# Editing a minibinder against a cyanobacterial plasmid stabilization protein

The target was a plasmid stabilization system protein from Cyanobacteriota, or possibly one domain of it.

Target sequence: MRVTFQKAALDDIRNQKGGVPQQFRQPLREFLRSLVFVGQGMHCTSEKYTDLYFIKFKHWYVMYRAVSDQHIDVVAVQYNYGQFP

Starting binder sequence: SAVDRIVLINMNLFHAVMNNLRLAKKDPALRPSARENAEDFLRMAAIYMDDLEEFIAKAGGKDRRKYKRYLAAYKEWDRKVRALYEEVYAGLQ

Co-folded model of the target and the binder:
């Protein structure tokens, strides 16, 4: 699986409040690379026709877009117990 | 703003959780994961609603009206997720 990250998703990962601790960053990347097919997780069927999905890794939701059948683009990474800044 | 972005992400997560629950009604293999994701969403939504009530109490003008709209959205999402959750899992008690 090809995995790309938007700048905002990298900022989420590095966020001091609900980011991804250093020890989980490479495991997160490897988890996403190990996906067998694009579309794994929960499909977001919002009012706009979208290619957005959520997949859980430990205590984080990863929001990604399906770019192709072998490429995902990570849009956001959100801690499950997060709060507003 | 960071608040606006988090609300947008959670709106998309709400739609994903609802879709996952609808699929779990028809496919028992999806029921354990759909239950876990819905429970995670409801727990997270409760935290954000508490934060929004505090923001509303302290804010004025346009910010207060915006936070009230966000709180109303979270309350509606919570209501819909709970209703579908009960529909799917009510026979388990």
């Amino acid at each position: 699986m090809r995995v790309t990250f938007q700048k905002a998703a990298l900022d989420d990962i590095r966020n001091q409040k609900g980011g991804v601790p250093q020890q989980f960053r490479q495991p997160l990347r490897e988890f996403l690379r190990s996906l067998v097919f694009v579309g794994q997780g929960m499909h977001c069927t919002s009012e706009k026709y979208t290619d957005l999905y959520f997949i859980k890794f430990k205590h984080w939701y990863v929001m990604y877009r399906a770019v192709s059948d072998q490429h995902i683009d990570v849009v956001a990474v959100q801690y499950n117990y997060g709060q507003f800044p | 703003s960071a608040v606006d972005r988090i609300v947008l992400i959670n709106m998309n997560l709400f739609h994903a959780v609802m879709n996952n629950l609808r699929l779990a009604k028809k496919d028992p293999a999806l029921r354990p994961s759909a239950r876990e994701n819905a429970e995670d969403f409801l727990r997270m939504a409760a935290i954000y609603m508490d934060d929004l009530e505090e923001f509303i109490a302290k804010a004025g003008g346009k910010d207060r009206r915006k936070y009230k709209r966000y709180l109303a959205a979270y309350k509606e999402w919570d209501r819909k997720v709970r209703a579908l959750y009960e529909e799917v899992y009510a026979g388990l008690q």

All structures and changes in binding described here came from prediction, not experiment.

## Design 1

The starting binder, the first baseline, received R22→Q, N37→F and Y48→M. R22 had grazed target T45, N37 had contacted target M42 and hydrogen-bonded to Y61, and Y48 had rested on target G82, Q83 and F84.

By the model, this design was far less likely to bind, and it was discarded. F37 met target M42, K56 and Y61 but could not hydrogen-bond, while Q22 and M48 held no stable contacts. Losing both the polar link and the ring at 48 may have loosened the second helix.

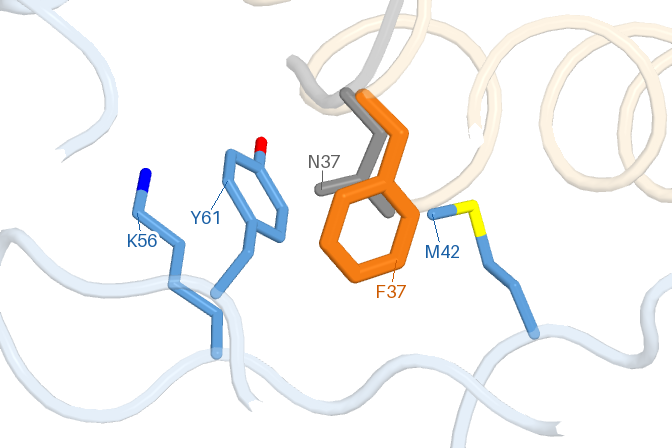
Binder N37→F beside target M42, K56 and Y61, with the old side chain gray, the new one orange and target residues blue. Only one of the repeated predictions is pictured each time, with dashes for its possible hydrogen bonds; the description keeps to bonds found in a majority of the models.

## Design 2

Y48→F and F55→L altered two binder rings that lay against target F84.

The model judged binding less likely, so the baseline stood. Both replacements kept their partners, and binder I47 shifted from target Q83 to Y81. These contacts did not clearly explain the decline.

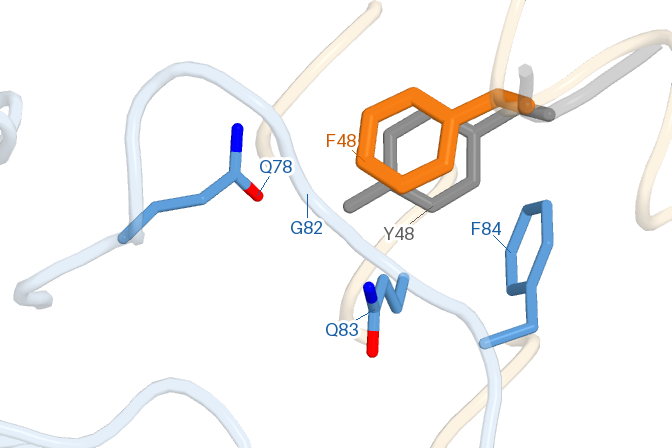
Binder Y48→F with target Q78, G82, Q83 and F84.

## Design 3

V3→K and L13→F changed the binder's first helix, where V3 had touched target F84 and L13 had sat against target F54 and Y61.

This design was more likely to bind, by the model, and became the baseline. K3 still touched target F84, F13 added target M42, and binder D40 gained a hydrogen bond to target Y61. The larger ring plausibly filled this hydrophobic patch better, although neither edit was tested alone.

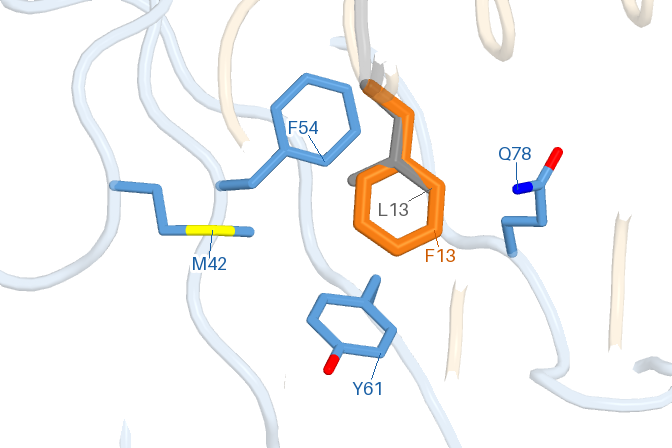
Binder L13→F among target M42, F54, Y61 and Q78.

## Design 4

The edits were I6→S, F13→R and D40→K. I6 had contacted target F84, F13 had occupied the hydrophobic patch, and D40 had formed a salt bridge with target K56 and hydrogen bonds to Y61 and N80.

Predicted binding became far less likely, and the edits were dropped. No reliable complex emerged. Burying arginine among nonpolar groups and facing target K56 with another lysine were both plausible causes.

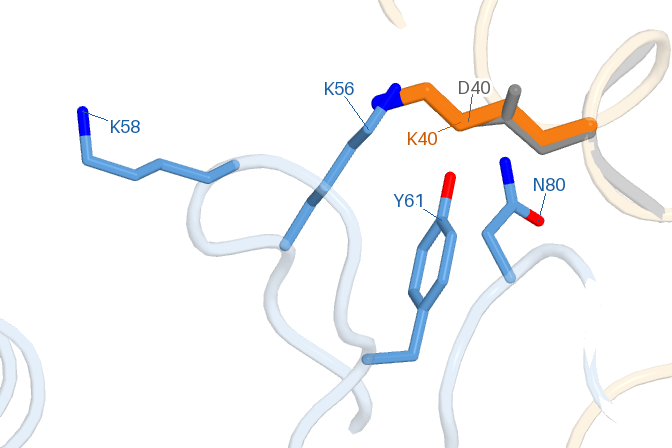
Binder D40→K, overlaid on the baseline pose, with target K56, K58, Y61 and N80.

## Design 5

N12→L, R43→E and D51→Q came together. N12 had touched target C44 and F54, R43 had leaned on target Y81, and D51 had hydrogen-bonded to the backbone of target F84.

The model rated this design more likely to bind, making it the new baseline. L12 added target Y49 and M63, and Q51 kept the backbone bond while settling against target Q83 and F84. E43 only brushed the target. Leucine probably suited its nonpolar surroundings better than asparagine, but the gain belonged to the three edits jointly.

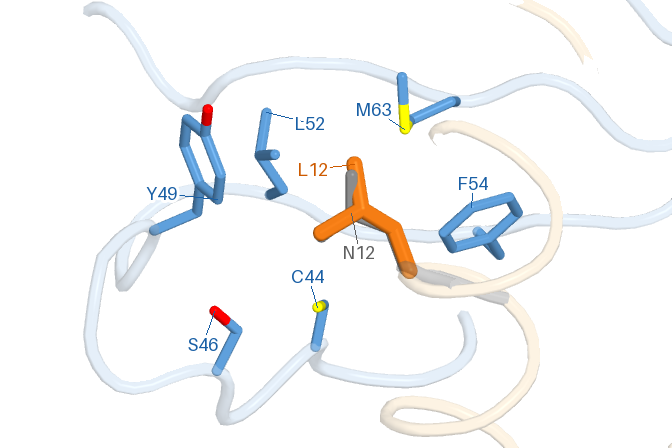
Binder N12→L with target C44, S46, Y49, L52, F54 and M63.

## Design 6

K3→N and F13→M revisited two binder positions. K3 now touched target F84 and hydrogen-bonded to the P85 backbone, while F13 contacted target M42, F54 and Y61.

The modelled likelihood of binding was about the same, and the baseline was retained. N3 lost the hydrogen bond, but M13 kept the ring's partners. A long, flexible hydrophobic side chain could apparently stand in for an aromatic one.

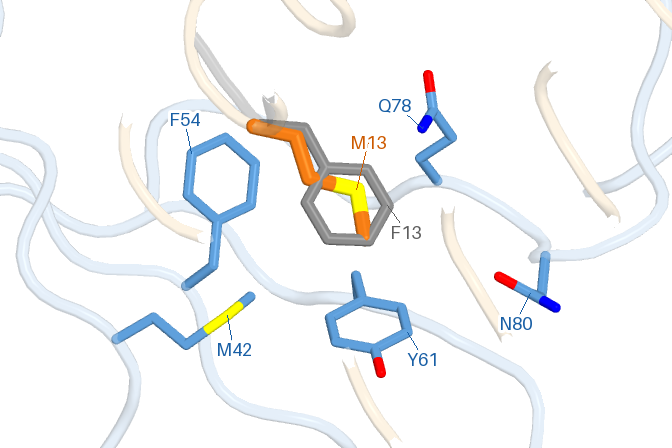
Binder F13→M with target M42, F54, Y61, Q78 and N80.

## Design 7

E36→D and D40→N altered the binder's two acids that formed salt bridges with target K56.

By the model, the design was about as likely to bind as the baseline, which stayed. Both bridges disappeared, though N40 preserved hydrogen bonds to target Y61 and N80. The bridges therefore seemed dispensable, perhaps because water competes well for exposed charges.

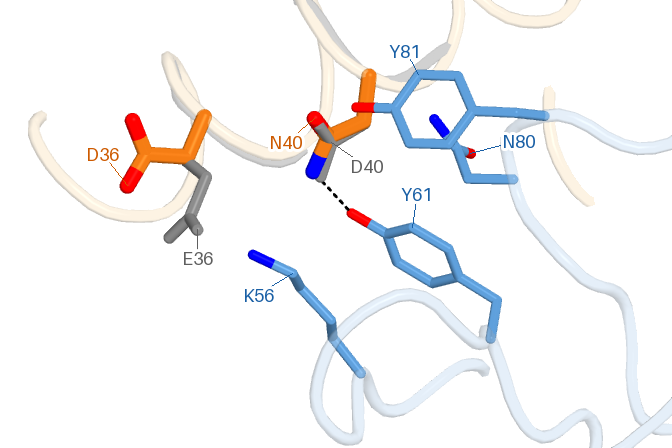
Binder D40→N and E36→D with target K56, Y61, N80 and Y81.

## Design 8

This design combined I9→Y, F13→Y and H15→A. I9 had contacted target F54 and A76, F13 the patch around target Y61, and H15 target S46.

The predicted chance of binding hardly moved, and the edits were not kept. Y9 added target M63 and Q78 and hydrogen-bonded to the Y61 backbone, while Y13 hydrogen-bonded to target N80. A15 lost target S46. The new bonds may have offset that loss, or merely repaid the cost of burying hydroxyl groups.

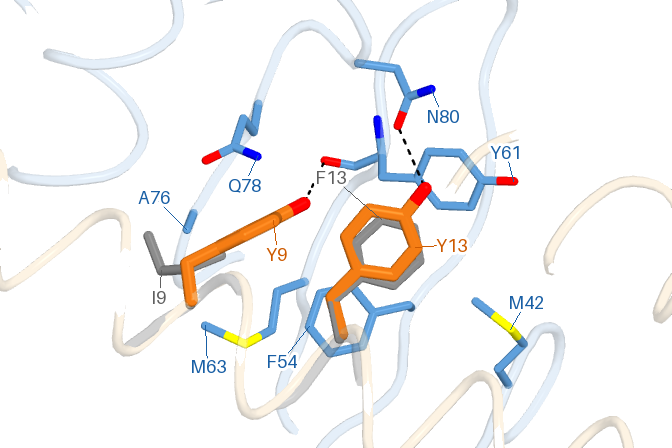
Binder I9→Y and F13→Y with target M42, F54, Y61, M63, A76, Q78 and N80.

## Design 9

F13→L restored the binder's original leucine at the hydrophobic patch, and Q51→S shortened a side chain that had engaged target Q83 and F84.

Binding was less likely by the model, leaving the baseline in place. L13 fell short of target M42, binder D40 lost its bond to target Y61, and S51 lost the backbone bond to target F84. The changes around position 13 mirrored design 3, suggesting that reach mattered there, although S51 could also have contributed.

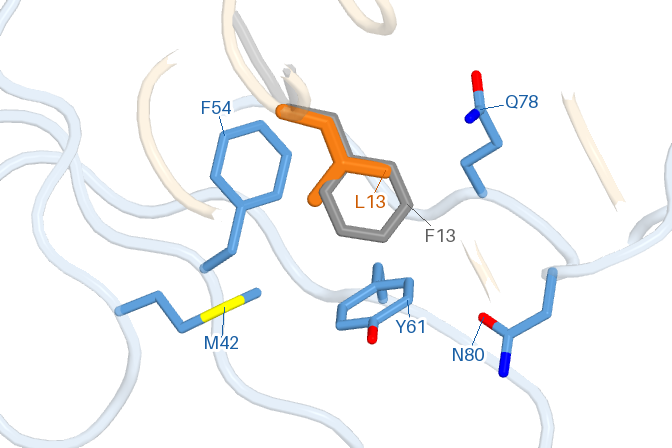
Binder F13→L with target M42, F54, Y61, Q78 and N80.

## Design 10

The edits were R5→Q and I9→T. R5 had formed a salt bridge with target D12 and a hydrogen bond to the V75 backbone, and I9 had lain on target F54 and A76.

The model found this pair less likely to bind, and it was set aside. Q5 had no lasting partner, and T9 kept only target F54. The lost polar anchor, the thinner hydrophobic packing or both probably accounted for this.

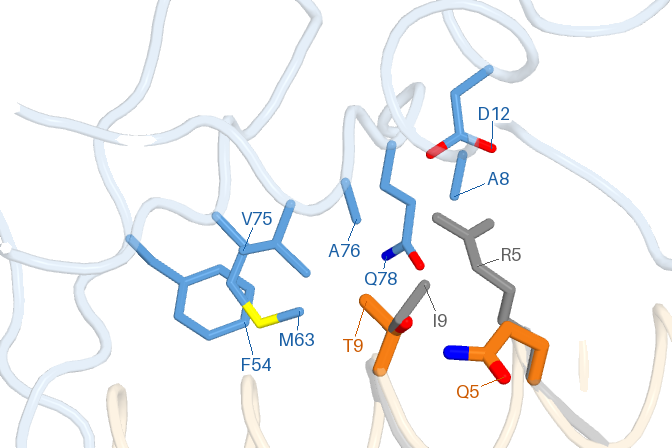
Binder I9→T and R5→Q with target A8, D12, F54, M63, V75, A76 and Q78.

## Design 11

A16→V enlarged a binder residue nestled against target M42, C44 and F54, while I47→Q replaced one touching target Y81.

The modelled likelihood of binding fell, so the baseline remained. V16 kept its partners, but binder F13 and V17 both lost target M42, and Q47 only skimmed the target. Valine's extra bulk may have pushed the first helix away from a close-fitting surface.

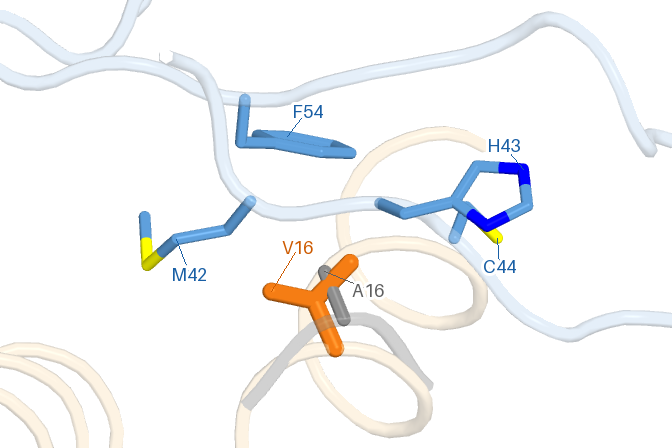
Binder A16→V with target M42, H43, C44 and F54.

## Design 12

R5→L, F13→W and E36→D changed the binder's partners for target D12, the hydrophobic patch and K56, respectively.

This combination was far less likely to bind, by the model, and was rejected. L5 and D36 made no salt bridges, and W13 exchanged target M42 for Q78. Because D36 had been tolerated in design 7, the missing arginine or an oversized tryptophan seemed the likelier cause.

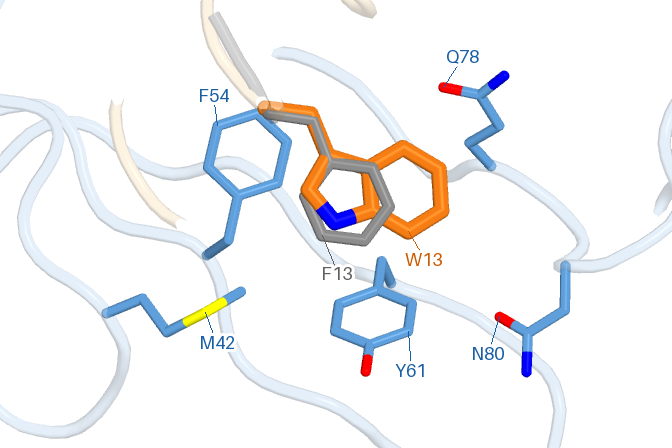
Binder F13→W with target M42, F54, Y61, Q78 and N80.

## Design 13

L12→F, F13→E and A16→Y replaced three binder residues surrounding target F54.

The model considered binding far less likely, and the baseline was unchanged. It could not place the binder with confidence. Two added rings may have crowded the interface, while glutamate would have brought charge into a nonpolar patch.

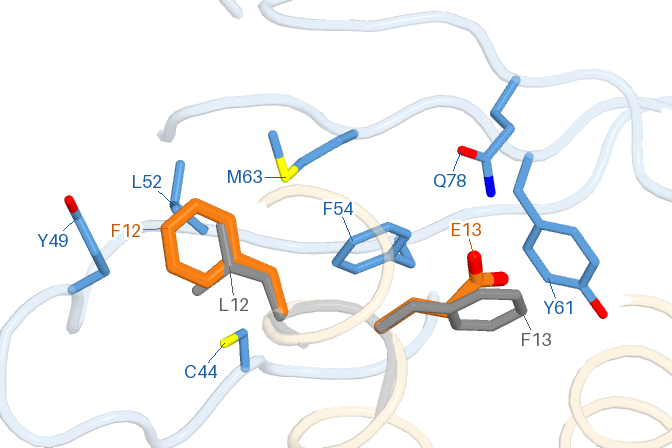
Binder L12→F and F13→E, overlaid on the baseline pose, with target C44, Y49, L52, F54, Y61, M63 and Q78.

## Design 14

The edits were R5→K, E43→R and F55→Q. R5 had bonded to target D12 and V75, E43 had grazed target N80 and Y81, and F55 had rested on target F84.

By the model, the result was less likely to bind, and it was not adopted. R43 regained target Y81, but Q55 made only glancing contact and K5 formed neither of arginine's bonds. Positive charge alone seemed insufficient at position 5, perhaps because spanning both partners required arginine's broad guanidinium group.

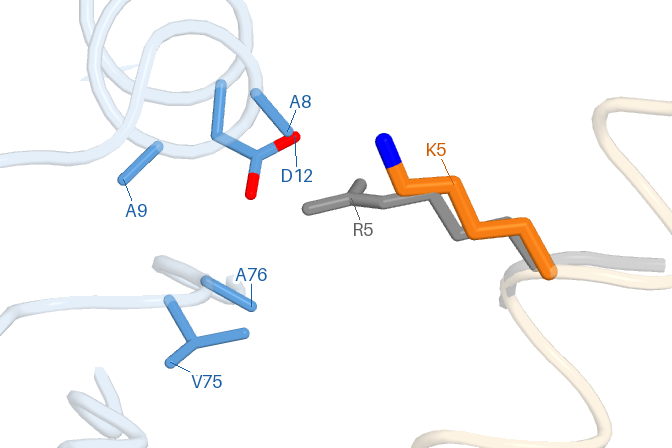
Binder R5→K with target A8, A9, D12, V75 and A76.

## Design 15

I6→D, I9→T and Y48→N introduced small polar side chains. I6 and Y48 had both contacted target F84, and I9 had covered target F54 and A76.

Predicted binding was less likely, and the baseline held. D6 and N48 found no stable partners, T9 lost target A76, and binder K3 and V7 also lost target F84. The hydrophobic enclosure around that ring appeared to have opened.

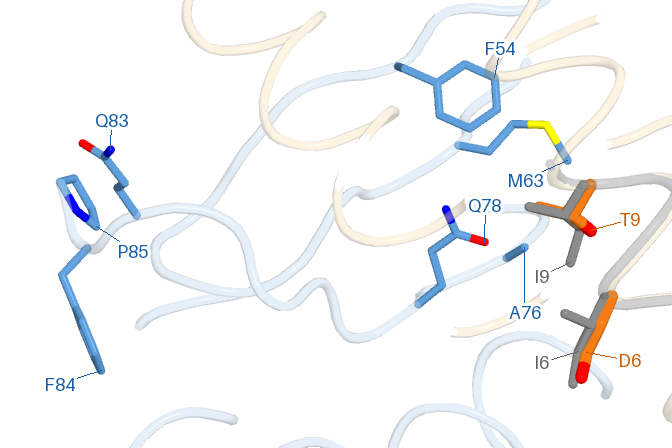
Binder I9→T and I6→D with target F54, M63, A76, Q78, Q83, F84 and P85.

## Design 16

This design carried R5→N, N37→I and D40→E. R5 had bonded to target D12 and V75, while N37 and D40 had both hydrogen-bonded to target Y61.

The model judged it far less likely to bind, and it was discarded. No dependable pose was obtained. Disturbing the polar anchors of both helices at once was a possible explanation.

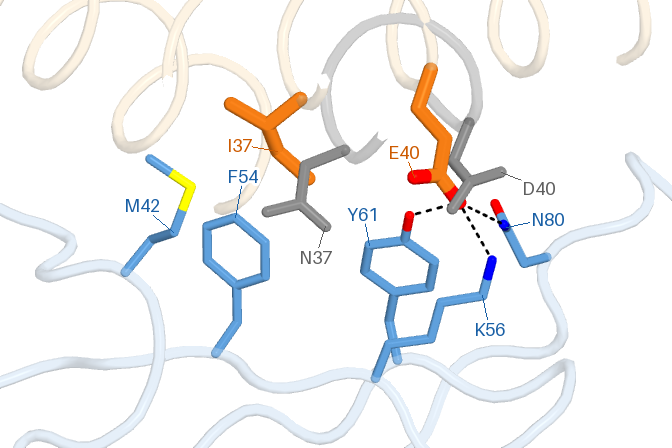
Binder D40→E and N37→I, overlaid on the baseline pose, with target M42, F54, K56, Y61 and N80.

## What the predictions favored

Design 5 was the best overall, carrying V3→K, N12→L, L13→F, R43→E and D51→Q. By the model, it was far more likely to bind than the starting binder, and its interface was confidently predicted.

Final binder sequence: SAKDRIVLINMLFFHAVMNNLRLAKKDPALRPSARENAEDFLEMAAIYMDQLEEFIAKAGGKDRRKYKRYLAAYKEWDRKVRALYEEVYAGLQ

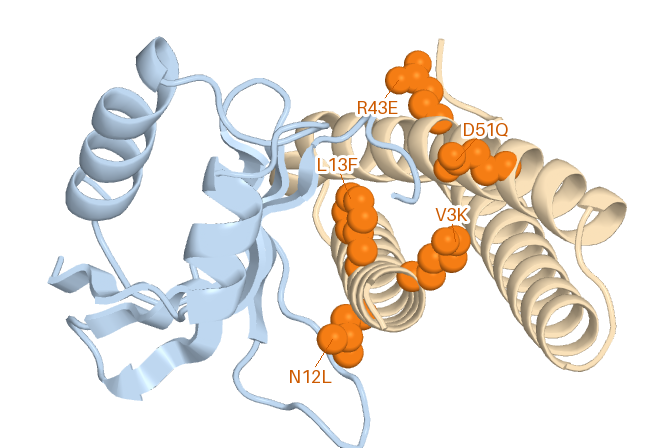
The final complex, with the target pale blue, the binder pale orange and side chains differing from the start as orange spheres.

Because edits always came in groups, individual preferences remained inferences. Around target M42, F54 and Y61, the predictions favored a well-fitted hydrophobic face on the binder: isoleucine or tyrosine at 9, leucine at 12, phenylalanine, methionine or tyrosine at 13, and a small alanine at 16. Around target F84, they favored enclosure by binder I6, V7, Y48, L52 and F55, with Q51 bonding to the target backbone.

The favored polar anchors were binder R5, spanning target D12 and V75, and hydrogen-bonding side chains at binder 37 and 40 facing target Y61. The salt bridges to target K56 appeared optional. The predictions argued against replacing binder R5 or N37, placing charge at 13, adding bulk at 16, or putting small polar residues in place of the hydrophobic ones around target F54 and F84.